User: The target is the bacterial ribosomal silencing factor RsfS.

Target sequence: MAERIARLSLEKKATDVMVLDLRKISPVADFFVICTGESDVQVKAIVDHIEEELAKEKTTAWHREGYDFLRWVLLDFVDVVVHVFQPEVRAYYSLESLWGDAEITEFKDES

Starting minibinder sequence: MSKKEKELIKKIKEYIEYLIEVVKKFLEQIEKNAKEDDEDIEEYLEEMFMFIKWLVRKLIRKLQ

Predicted complex (target, then binder):
Amino acid sequence: MAERIARLSLEKKATDVMVLDLRKISPVADFFVICTGESDVQVKAIVDHIEEELAKEKTTAWHREGYDFLRWVLLDFVDVVVHVFQPEVRAYYSLESLWGDAEITEFKDES
Amino acid sequence: MSKKEKELIKKIKEYIEYLIEVVKKFLEQIEKNAKEDDEDIEEYLEEMFMFIKWLVRKLIRKLQ
């Protein structure tokens, strides 16, 4: 699921796409997927694409937060939690640093 | 108190301690970045509280 979501974000040109493996270090999720959209429009496009494609696979988020402002959108798929940030917000919190002991896998656009 | 209730209380204590550690780390990031003359501190505080609220709900779900 986490890799699928990372690839979906890249289809909408997300940048700095990372998967954090939290299984050994946190009770909140198995994985975080963290990515960046350059504007509120792109953040919305990334989030909507992920939700629409996973809905075709009969998977819906348990919770969604931050969608009204599109600065930091959280999609909670229970075992996988997706974080879509604008760049300034991502740098401010450095969420990947808060779980700095996680194993990180980076995903890049093939084109 | 039953064995199940004692185990639940232990998990609640562990999750509260985890929550406190996460909140401390977020506060450290805010203090660090506020020193860099961030004009939008209220928006960042709102986003921090959004995340903390989600985290509390998530931990409660994990207890059930």

Model: All structures and outcomes here are predictions, with no binding measurements behind them.

User: The first round gives the binder arginine in place of Gln29, glutamine in place of Met50 and asparagine in place of Arg57. On the target, Gln29 touches Tyr93, Met50 meets Glu65 and Trp72, and Arg57 meets His63. What happens?

Model: Predicted affinity barely moves, so the starting design remains the baseline. Arg29 hydrogen-bonds to target Ala91, Tyr92 and Ser94, Gln50 keeps only Glu65, and Asn57 has no steady partner. Gains and losses may cancel.

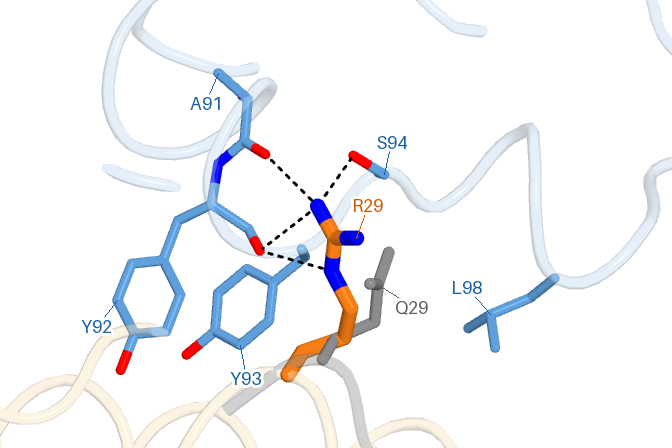
Arginine (orange) in place of Gln29 (gray), with target Ala91, Tyr92, Tyr93 and Ser94 in blue. These views use one predicted model apiece and draw its polar contacts as dashes; the text goes by what most predictions agree on, which may be fewer bonds.

User: What about arginine in place of Glu47 and lysine in place of Arg61? Glu47 forms a salt bridge with target Arg71 and touches Trp72 and Tyr93, while Arg61 rests on target Trp62.

Model: The modelled interaction is about as strong, and the baseline stays. Arg47 trades target Arg71 for Phe69, and Lys61 still meets Trp62. The salt bridge appears dispensable.

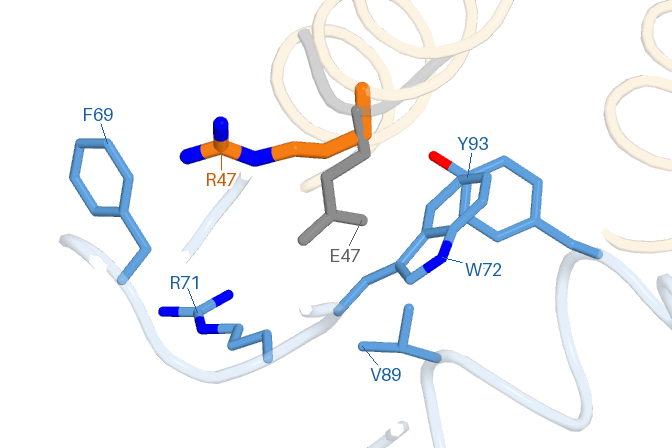
Arginine in place of Glu47, with target Phe69, Arg71 and Trp72.

User: Next come phenylalanine in place of Tyr18, glutamate in place of Gln29 and leucine in place of Phe51. Tyr18 hydrogen-bonds to target Ser26 and Trp99, and Gln29 to Tyr93's backbone. Phe51 sits among target Trp72, Leu74, His83 and Trp99.

Model: Predicted affinity decreases, and the replacements are dropped. Those hydrogen bonds vanish, and Leu51 reaches only target Trp72. An underfilled hydrophobic pocket is one plausible cause.

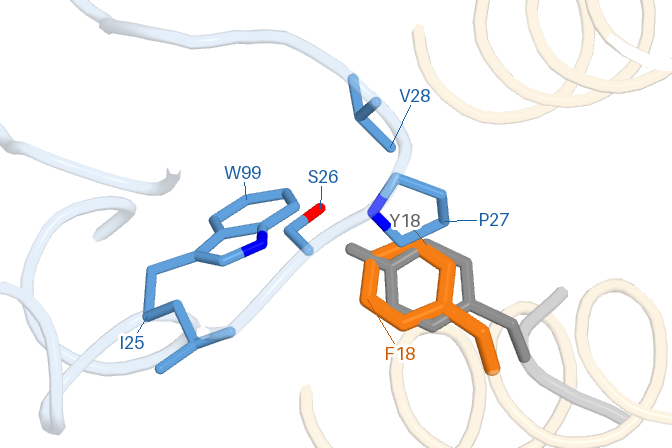
Phenylalanine in place of Tyr18, with target Ser26 and Trp99.

User: And leucine in place of Glu47, the partner of target Arg71, on its own?

Model: The modelled interaction gets stronger, and Leu47 enters the baseline. It gives up target Arg71, keeps Trp72 and Tyr93, and adds Val89. This largely nonpolar patch probably suits leucine better than either charge.

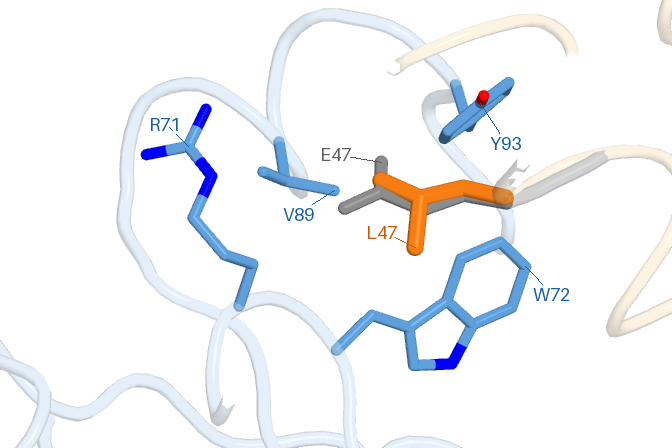
Leucine in place of Glu47, with target Arg71, Trp72, Val89 and Tyr93.

User: How about isoleucine in place of Asn33, which touches target Tyr92 and hydrogen-bonds to its backbone?

Model: Predicted affinity is lower, so Asn33 stays. Ile33 still touches Tyr92 but cannot form that bond, and binder Gln29 loses its hold on target Tyr93. Both losses may contribute.

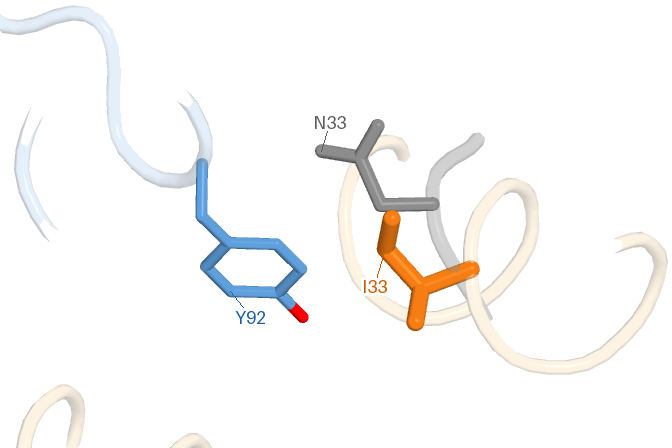
Isoleucine in place of Asn33, with target Tyr92.

User: This round has arginine in place of Ile12, which has no steady target contact, and isoleucine in place of Gln29, now bonded to the backbone of target Tyr92 and Tyr93.

Model: Predicted affinity increases, and both are carried forward. Ile29 lies against target Tyr92, Tyr93 and Leu98, while Arg12 finds no partner. The nonpolar contact may outweigh the hydrogen bonds lost at binder positions 29 and 33, though neither replacement is tested alone.

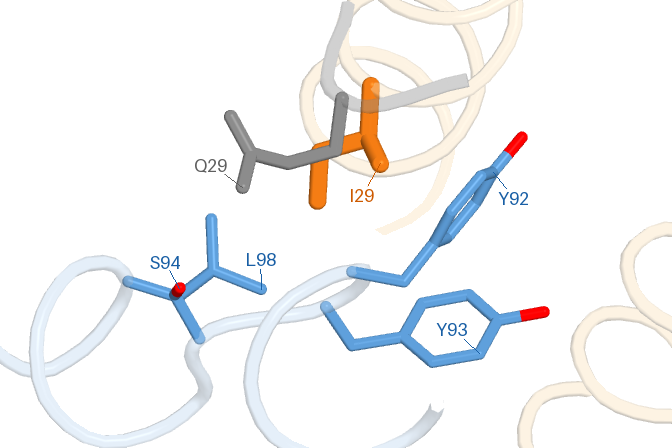
Isoleucine in place of Gln29, with target Tyr92, Tyr93 and Leu98.

User: What of methionine in place of Leu55, phenylalanine in place of Leu59 and methionine in place of Arg61? On the target, Leu55 touches Val28, Leu59 grazes Pro27 and Arg61 meets Trp62.

Model: This design is superior by the score and becomes the baseline. Both methionines keep the old partners, Phe59 covers target Pro27 and Val28, and binder Lys58 gains a hydrogen bond to Val28's backbone. A closer fit to this loop may help, but the credit belongs to the set.

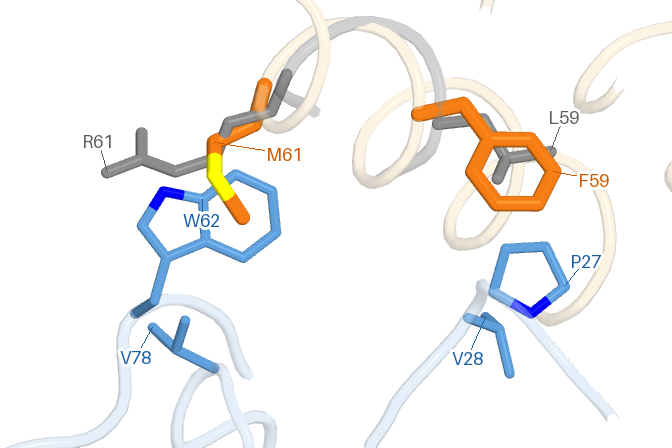
Phenylalanine in place of Leu59 and methionine in place of Arg61, with target Pro27, Val28 and Trp62.

User: And valine in place of Ile30, which leans on target Tyr92?

Model: The modelled interaction gets much weaker, so Ile30 is kept. Val30 touches target Tyr92 and Tyr93, while binder Phe51 shifts from target Leu74 and His83 toward Leu95. The core may settle differently, but the contacts do not explain so large a drop.

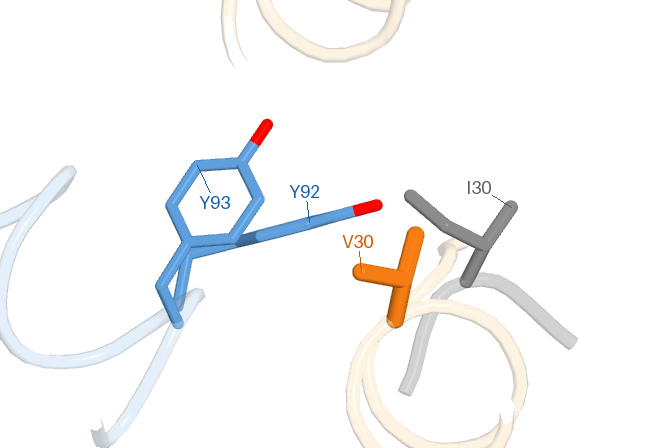
Valine in place of Ile30, with target Tyr92 and Tyr93.

User: What does leucine in place of Glu43 do? That glutamate forms a salt bridge with target Arg71.

Model: Predicted affinity is essentially unchanged, as is the baseline. Leu43 only brushes Arg71, suggesting that this charge pair adds little.

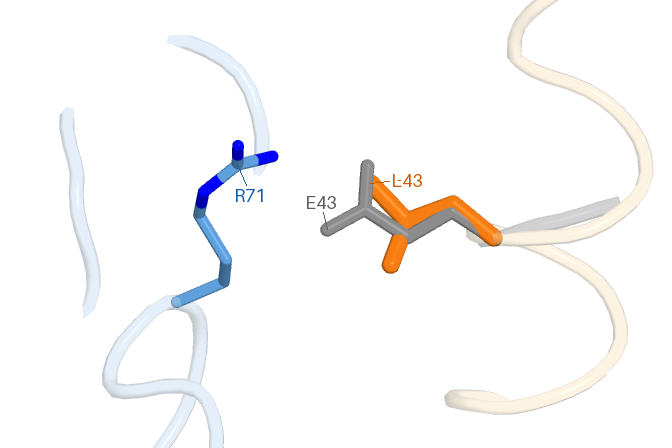
Leucine in place of Glu43, with target Arg71.

User: Now take aspartate in place of Phe51, lysine in place of Arg57 and methionine in place of Phe59. The old residues meet, respectively, the target's Trp72 pocket, His63, and Pro27 with Val28.

Model: The variant is inferior by the score and is set aside. Asp51 retains only target Trp72, Lys57 keeps His63, and Met59 loses the loop. Burying a charge in a hydrophobic pocket is probably costly, and the lost loop contact may add to that.

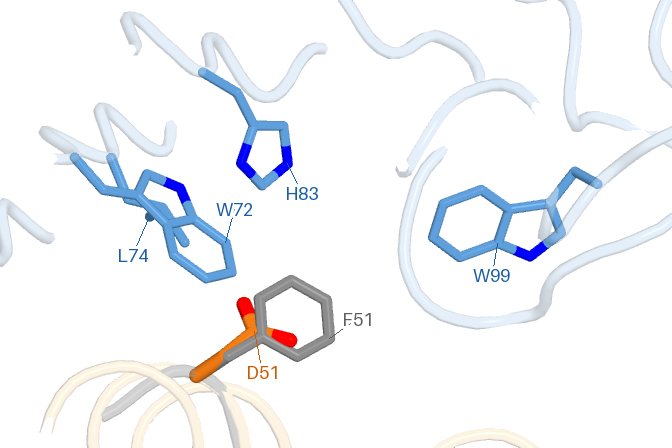
Aspartate in place of Phe51, with target Trp72, Leu74, His83 and Trp99.

User: What about phenylalanine in place of Lys58? The lysine pairs with target Asp76 and hydrogen-bonds to the backbone of Val28 and Val78.

Model: Predicted affinity decreases sharply, and Lys58 stays. Phe58 touches target Pro27 and Val28, while binder Phe59 loses both. The ring cannot supply lysine's charge or hydrogen bonds and seems to displace its neighbor.

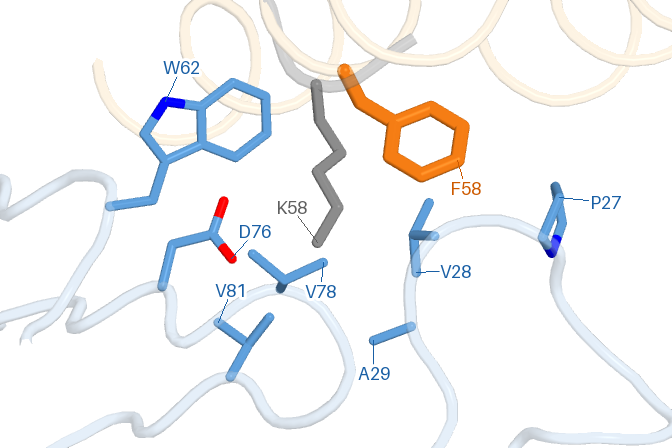
Phenylalanine in place of Lys58, with target Val28, Asp76 and Val78.

User: Consider asparagine in place of Lys25, arginine in place of Asp38 and glutamine in place of Leu47. On the target, Lys25 touches Leu98, Asp38 grazes Tyr92, and Leu47 meets Trp72, Val89 and Tyr93.

Model: The modelled interaction gets weaker, so none is kept. Asn25 holds Leu98, and Arg38 rests on Tyr92 and gains a salt bridge to target Glu88, but Gln47 loses Val89. That fits a nonpolar preference at position 47 without isolating it.

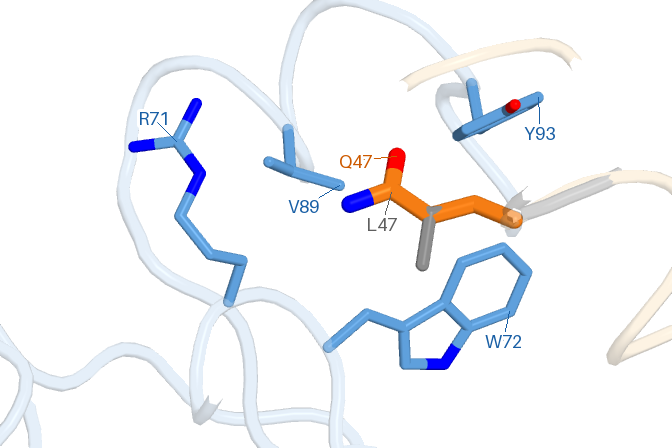
Glutamine in place of Leu47, with target Trp72, Val89 and Tyr93.

User: Next are glutamine in place of Tyr44 and tyrosine in place of both Phe51 and Phe59. Tyr44 touches target Val89, Tyr92 and Tyr93, Phe51 fills the pocket, and Phe59 covers the Pro27 loop.

Model: Predicted affinity is lower, and the baseline holds. Gln44 hydrogen-bonds to target Tyr92 but loses Val89, Tyr51 loses target Trp99, and Tyr59 has no steady contact. Added polarity may suit these surfaces poorly.

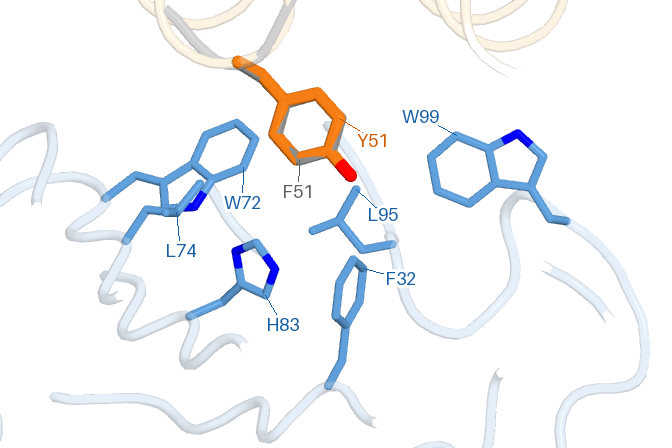
Tyrosine in place of Phe51, with target Trp72, Leu74, His83 and Trp99.

User: And isoleucine in place of Tyr18, aspartate in place of Leu45 and arginine in place of Met55? On the target, Tyr18 bonds to Ser26 and Trp99, Leu45 grazes Tyr93, and Met55 touches Val28.

Model: This variant is far inferior by the score and is discarded. It has no reliable predicted placement, so its contacts cannot be read. New charges at nonpolar positions might disrupt the interface or the binder's fold.

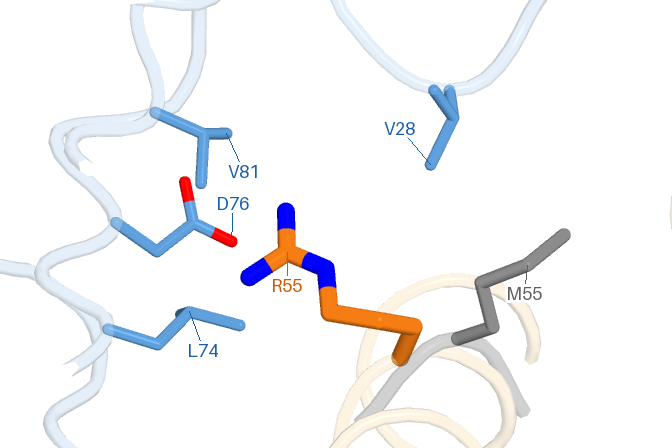
Arginine in place of Met55, laid onto the earlier design's pose, with target Val28, Leu74 and Asp76.

User: How does serine in place of Arg57 fare? The arginine lies against target His63.

Model: It is about level by the score, so Arg57 remains. Ser57 merely skims target Trp62, which suggests the His63 contact matters little.

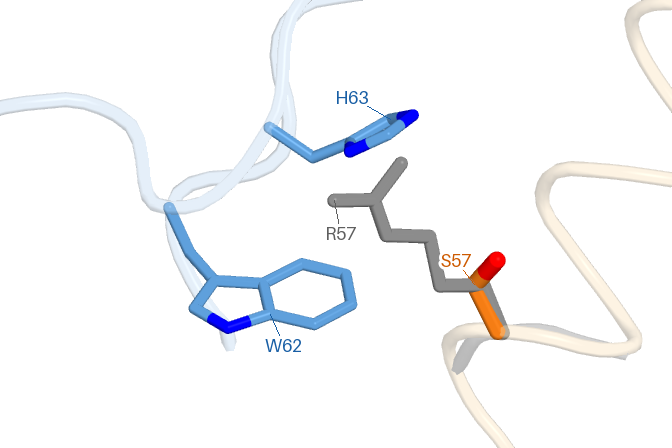
Serine in place of Arg57, with target Trp62 and His63.

User: What about tyrosine in place of Lys58, the partner of target Asp76, Val28 and Val78?

Model: Predicted affinity is much lower, and the baseline stands. Tyr58 hydrogen-bonds to target Pro27's backbone, but the salt bridge is gone and binder Phe59 again loses the loop. Both aromatic replacements point to a need for lysine's charged tip.

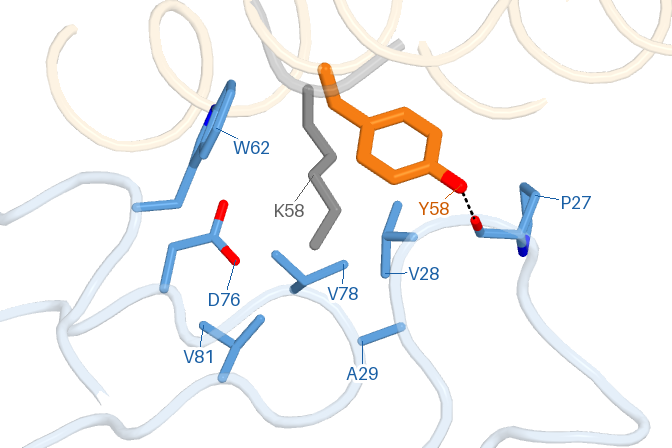
Tyrosine in place of Lys58, with target Pro27, Val28 and Asp76.

User: This round puts glutamate in place of Tyr18, methionine in place of Phe26 and isoleucine in place of Asn33. On the target, Tyr18 bonds to Ser26 and Trp99, Phe26 touches Tyr93, Leu95 and Leu98, and Asn33 touches Tyr92.

Model: Predicted affinity is higher, and all three join the baseline. Glu18 keeps both hydrogen bonds, Met26 meets target Trp72 and Tyr93, and Ile33 stays on Tyr92, which gains a hydrogen bond from binder Glu36. Isoleucine may be tolerated now because Asn33's backbone bond is already absent. The individual contributions cannot be separated.

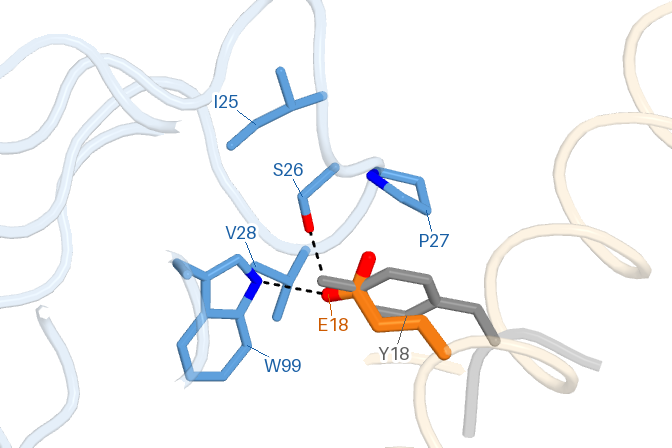
Glutamate in place of Tyr18, with target Ser26 and Trp99.

User: Which design is best overall?

Model: This latest baseline, far superior to the start by the score: MSKKEKELIKKRKEYIEELIEVVKKMLEIIEKIAKEDDEDIEEYLELMFMFIKWMVRKFIMKLQ

It carries Arg12, Glu18, Met26, Ile29, Ile33, Leu47, Met55, Phe59 and Met61.

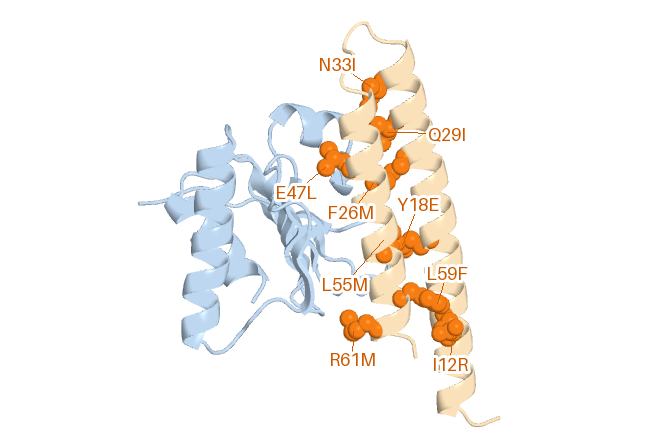
The final complex, with the target pale blue, the binder pale orange and the changed side chains as orange spheres.

User: What does this target want from a binder?

Model: The predictions favor two helices presenting a nonpolar face with a few polar anchors. Binder Phe51 fills the pocket at target Trp72, Leu74 and Trp99. Binder Trp54, never varied, lies against target Val28, Phe32, Leu74 and Val81 and hydrogen-bonds to Asp76. The target's Val89, Tyr92 and Tyr93 patch appears to prefer hydrophobic partners, most clearly Leu47 and probably Ile29 and Tyr44.

For anchors, the predictions favor lysine at binder position 58, facing target Asp76, and more tentatively a side chain at 18 that hydrogen-bonds to target Ser26 and Trp99. Binder positions 43 and 57 look tolerant. The predictions argue against aromatic rings at 58 and valine at 30 and, from combined replacements only, against smaller or more polar residues at 51 and charges at 45 and 55.